The binder covers a surface of a universal stress protein from Streptomycetaceae made of an exposed strand edge and the helices beside it. Hydrophobic side chains line the strand, and several arginines ring the site.

Target sequence: MPTTSARRPCPEQRVLVLVGFNGSPRGDRALAYAAGHAARTGADLLLLAADEDPALWPTHVRRRDQRVQALLRQAEAVLAGLDVRWRMQISDAAPSAALRDCARRCHADLIVVGASTARWRRLLSHRVGAALARDAPAPILVVP

Starting binder, a 77-residue minibinder: MRVFFTFDFVRPGEDPDDPELVLTLESPTPAGDAADERASRALAVAIIEATTGLSVVGNFDEFVESFTDEEIEAAAQ

Folding the sequences together gives this model.
Amino acid sequence: MPTTSARRPCPEQRVLVLVGFNGSPRGDRALAYAAGHAARTGADLLLLAADEDPALWPTHVRRRDQRVQALLRQAEAVLAGLDVRWRMQISDAAPSAALRDCARRCHADLIVVGASTARWRRLLSHRVGAALARDAPAPILVVP
Amino acid sequence: MRVFFTFDFVRPGEDPDDPELVLTLESPTPAGDAADERASRALAVAIIEATTGLSVVGNFDEFVESFTDEEIEAAAQ
């Protein structure tokens, strides 16, 4: 892993923006910001959907497939008309661990997430950012 | 205790206590002020300002926060 947090030393690699995506309205705001940033900087966009609702094997498989298709449709709707190259990955891990592991594995240059409550927007955003930035390979951008 | 750089971005003329975006980076050292680290932070902030039209609040060099491990764990839940 490079010791710098900014641009990659290889000029041929595209910058990668990783965004946590769960289909909520706040998650859609985070996705829209990440997509706009990626479009303007020429970066690739990777959506990470972490499954927070584990289920027994037969039921879990059917529900997971339906959820994945719903997330894809929602992502396509939010990203419609934007000139951004994007893909999506699914993880069964806890959201913060999934984001850090994915960012490390895929060499993300920026991690974008939504905050969970409006009442504590600034304070929560600072603490969420710090919680994710701990041991993270890239900066965290929190969308309140 | 861990040290983080936190940058709040607001729309010009709007309330600085209600940021549109918050950028957070952990300092790899407690001092967190090595020249290449500072340049990296400055670049990250400049890119966000350029791509969004938002403005970072306050003095760039003074946006340092520290959190206890307990505070970080509470936010991670």

The binder's second strand pairs with the target's, V22 and T24 making backbone hydrogen bonds to target V142 and I140. All structures and changes in binding described here are predicted, and none has been measured. Each mutant is made from the best design so far, called the template, and is compared with it.

What does L43I do? Binder L43, in the first helix, has no steady contact with the target.

Prediction: The mutant ranks level with the template and is set aside. Isoleucine makes no steady contact either, so moving the side chain's branch probably matters little, although binder E65 stops packing on target H126.

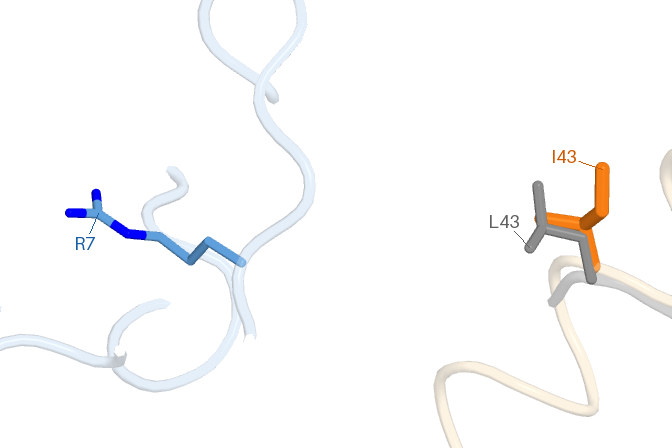
L43I near target R7, with the old side chain gray, the new one orange and target residues blue, as in all close-ups. In every panel, a dashed line is a polar contact in that particular model; the text goes by what most predictions agree on, which may be fewer bonds.

What about D17W+D18Q, in the loop before the pairing strand? Binder D17 grazes target R122, and D18 forms a salt bridge with target R121.

Prediction: The pair is expected to hurt greatly, and no reliable pose emerges. Removing negative charge beside two arginines is a plausible cause, as is tryptophan's bulk, but the edits cannot be judged separately.

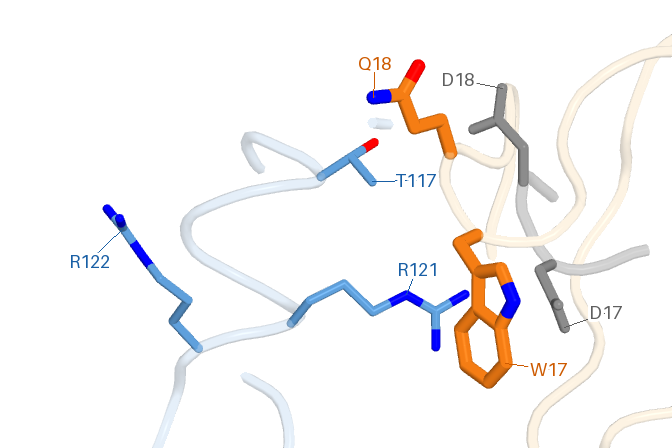
D17W+D18Q with target T117, R121 and R122.

How does A39E fare? Binder A39 sits in the first helix, without steady contact with the target.

Prediction: It outperforms the template in silico and takes its place. The glutamate finds no steady partner, so contacts do not explain the gain. Long-range attraction to the arginine-rich target is one possibility.

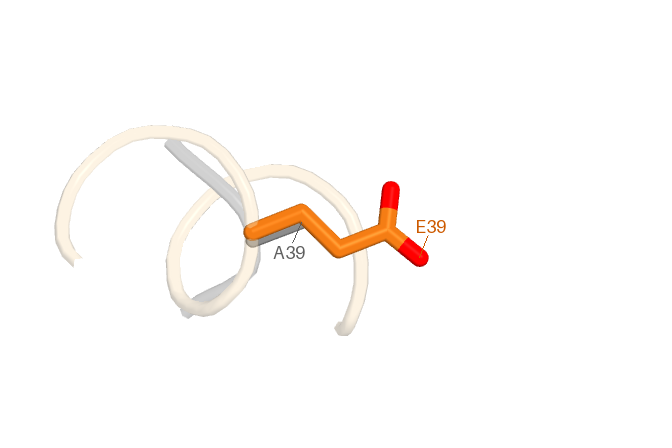
A39E, with no target residue close enough to draw.

What follows from D61N? Binder D61, in the third strand, also lacks a steady target contact.

Prediction: This is expected to be a much stronger binder, and it becomes the template, with A39E retained. N61 stays off the interface, but binder I47 now packs on target L110 and P139, and binder E20 on target Y33. Binder R2 and E26 lose their contacts with target D135, including an unfavorable pairing of like charges for E26. The benefit seems indirect, perhaps from a subtle change in how the binder sits.

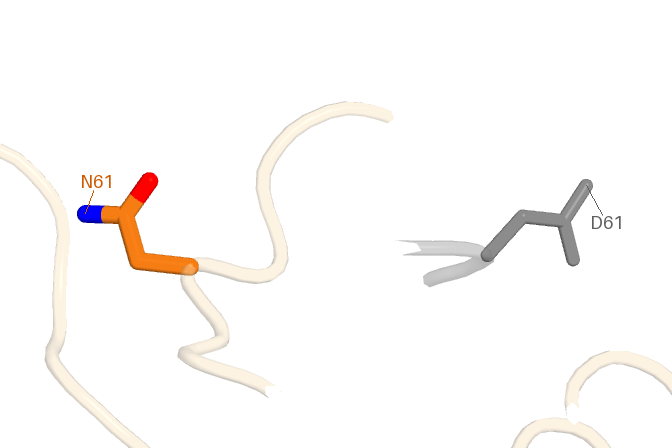
D61N, with no target residue close enough to draw.

What happens with L43R, which puts a charge where the binder's leucine has no steady target contact?

Prediction: The edit is computed to be about neutral and is not kept. R43 only brushes target P139, while binder D18 gains packing on target R121. With both isoleucine and arginine tolerated, this position appears to contribute little.

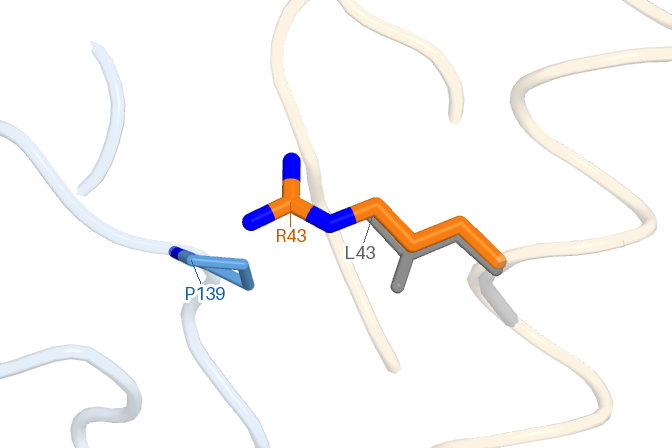
L43R with target P139.

What is the effect of P19G? Binder P19, in the loop leading into the pairing strand, packs on target R122.

Prediction: The mutant ranks far lower and cannot be placed on the target with confidence. Glycine removes the ring that lay against the arginine and frees the backbone, and either change could unsettle the loop.

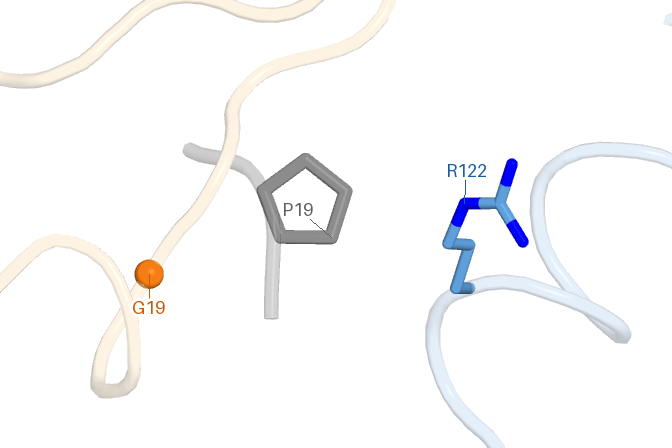
P19G with target R122.

How does T51M compare? In the first helix, binder T51 packs on target Y33 and L141, and hydrogen-bonds to target H37 and, through its backbone, R40.

Prediction: Binding is expected to be about the same, so threonine stays. Methionine keeps the Y33, L141 and R40 contacts and adds packing on target A34, H37 and V112, but gives up the hydrogen bond to H37. The extra packing may simply offset that loss.

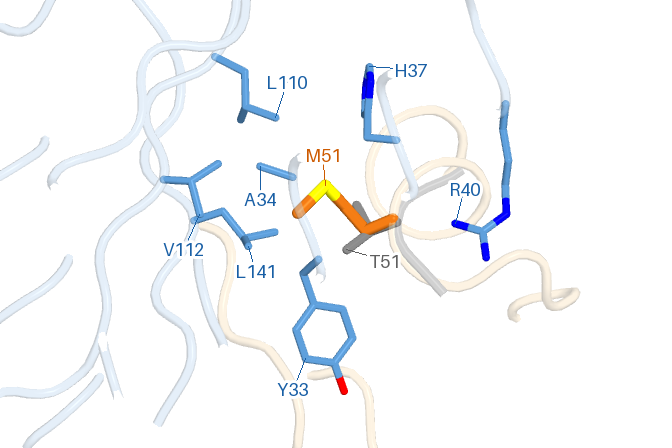
T51M with target Y33, A34, H37, R40, V112 and L141.

What comes of E49D+T52S, which shortens two side chains in the same helix? Binder E49 lightly touches target R40, and T52 skims target Y33 and R40.

Prediction: The mutant underperforms by a wide margin in silico. D49 has no steady contact, while S52 keeps the light ones. The pose shifts: binder D18 loses its salt bridge to target R121, which binder D8 picks up, and binder V22 and T24 lose packing on target S125 and G129. Aspartate favors helices less than glutamate does, which may contribute, but neither edit is tested alone.

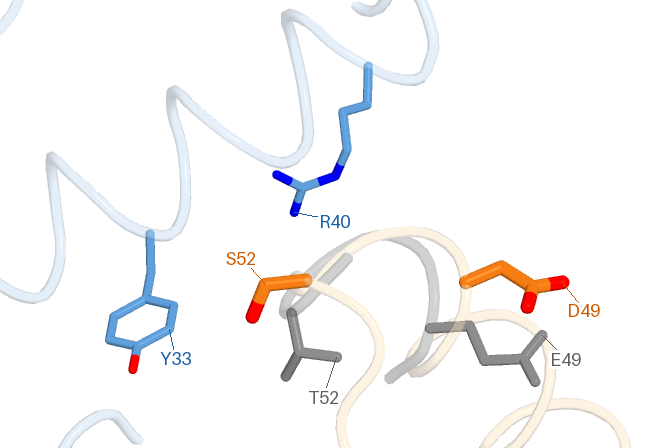
E49D+T52S with target Y33 and R40.

What does L23A do? Binder L23 lies in the pairing strand and packs on target L141.

Prediction: It is computed to be highly unfavorable, with no dependable pose. Alanine is probably too small to cover L141, leaving a gap beside the paired backbones.

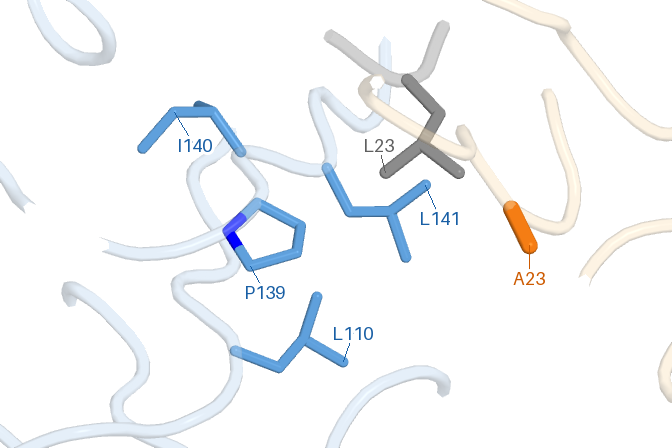
L23A with target L110, P139, I140 and L141.

And P19S, which puts a small polar residue where the binder's proline rests on target R122?

Prediction: A much weaker binder is expected. S19 merely grazes target P144, binder E20 loses its hold on target Y33, and binder I47 leaves target L110. Since glycine and serine both fare badly, proline's rigidity or its packing surface is probably what counts.

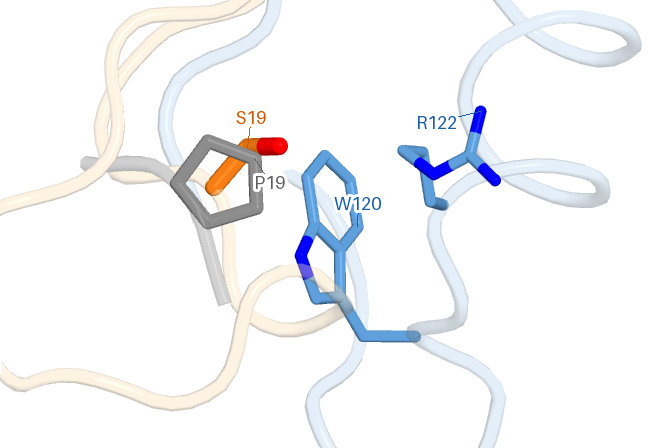
P19S with target W120 and R122.

Where does G53K land? Binder G53, in the loop after the first helix, makes only slight contact with target R40.

Prediction: It ranks far below the template, and its pose is uncertain. Lysine brings positive charge near an arginine, and the turn may also need a backbone shape that glycine adopts most easily.

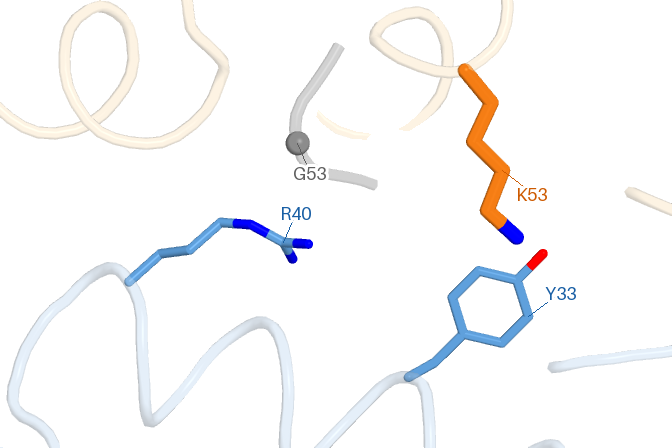
G53K with target Y33 and R40.

What about L54E+V57D, further along that loop? Neither binder residue has a steady target contact.

Prediction: The pair is expected to help and joins A39E and D61N in the template. Both new residues stay off the interface, while binder D8 gains packing on target H126. Added negative charge may suit this basic surface, though contacts say little about the gain and neither edit can be credited alone.

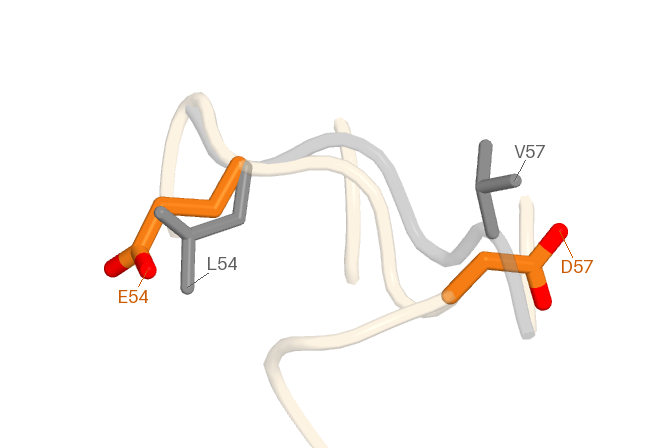
L54E+V57D, with no target residue close enough to draw.

How does I72A fare? Binder I72, in the second helix, packs on target A130 and R134.

Prediction: The ranking scarcely moves, and the template stands. Alanine still touches R134 but loses A130, which suggests that bulk at this edge is dispensable.

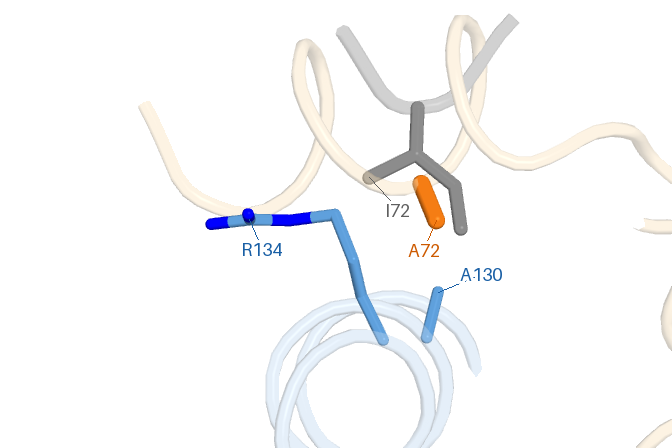
I72A with target A130 and R134.

What happens with L23Y, which places an aromatic ring where the binder's leucine meets target L141?

Prediction: It performs on a par with the template in silico and is not carried forward. Tyrosine packs on target L141 and P139, while binder L25 and I47 lose P139 and I47 gains target H37. Taken with the alanine result, this suggests that the position needs a large side chain but accepts more than one shape.

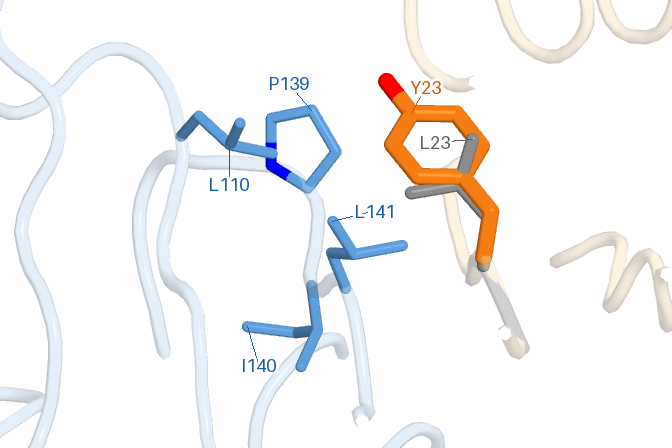
L23Y with target L110, P139, I140 and L141.

What is the effect of F4A+A50R? Binder F4, in the first strand, packs on target A133 and R134. Binder A50, in the first helix, packs on target H37 and makes a backbone hydrogen bond to target R40.

Prediction: The combination is expected to hurt severely. A4 touches target H126 instead, R50 only brushes target D109, and binder E73 loses its salt bridge with target R134. The missing ring could be responsible, or an arginine too large and positive for its place, or both.

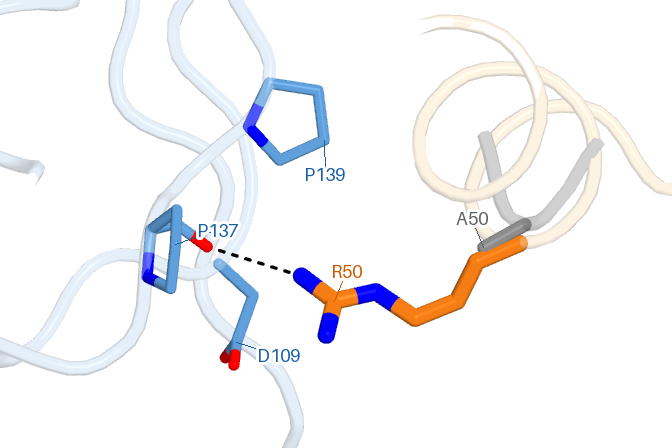
A50R, from F4A+A50R, with target D109, P137 and P139.

How does D17Y+L21A compare? Binder D17 lightly touches target R121 and R122, while L21, in the pairing strand, packs on target Y33, L141 and V143.

Prediction: This mutant ranks much lower. Y17 has no steady contact, and A21 just reaches target P144. The pose shifts, with binder T24 now pairing with target V142 and binder D8 losing target R122 and H126. Leucine may be what holds the strand in register, though the edit at 17 could share the blame.

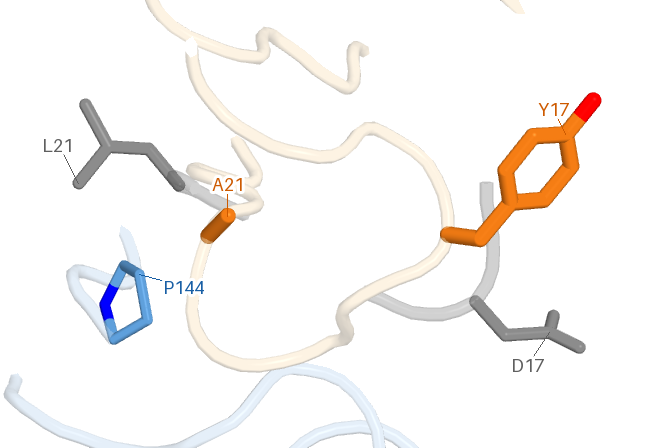
L21A, from D17Y+L21A, with target P144.

What does T6S do? Binder T6, in the first strand, packs on target H126.

Prediction: The edit is computed to be unfavorable. Serine still touches H126, but binder D8 loses its packing there and binder E65 loses its salt bridge with target R122. Threonine's methyl group and preference for strands may help keep these neighbors in place.

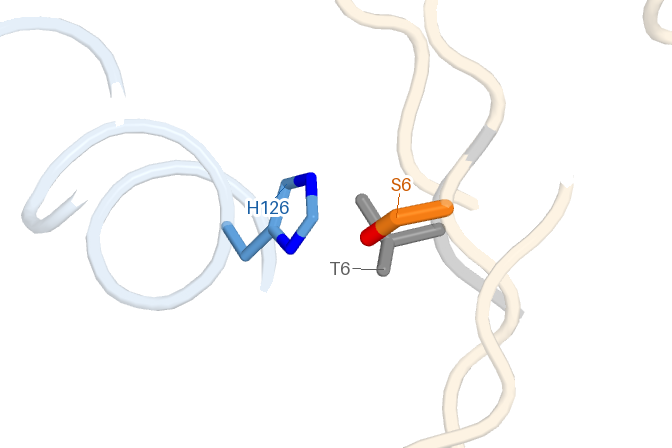
T6S with target H126.

The best design overall is A39E+L54E+V57D+D61N, which is predicted to bind far more strongly than the starting binder and has a confidently modelled interface. None of its edited residues makes a steady contact with the target.

Final binder: MRVFFTFDFVRPGEDPDDPELVLTLESPTPAGDAADERESRALAVAIIEATTGESVDGNFNEFVESFTDEEIEAAAQ

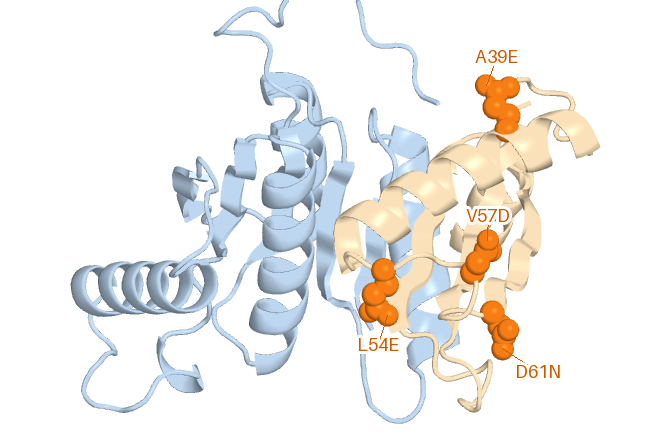
The final complex, target pale blue and binder pale orange, with side chains that differ from the start as orange spheres.

What, then, does this target want from a binder? The predictions favor a strand that pairs with target I140 and V142 through binder T24 and V22, with large nonpolar surfaces alongside: leucine or tyrosine at 23 against target L141, and probably leucine at 21 against target Y33, L141 and V143. They also favor proline at 19 on target R122, threonine at 6 on target H126, and glycine at 53 near target R40.

Around that core, the best model places binder D8, D18, E65 and E73 against target R121, R122 and R134, while binder F4 covers target A133 and R134, and binder A50 and T51 meet target H37 and R40. Binder positions 43, 51 and 72 tolerate the substitutions tried. Away from the interface, the predictions favor glutamate at 39 and the acidic pair at 54 and 57, but asparagine over aspartate at 61, so more negative charge is not a universal rule. They argue against shrinking L23 or T6, replacing P19 with glycine or serine, and putting lysine at 53. On the weaker evidence of paired edits, they also discourage stripping the acids from 17 and 18, shortening E49 and T52, reducing F4 or L21 to alanine, and placing arginine at 50.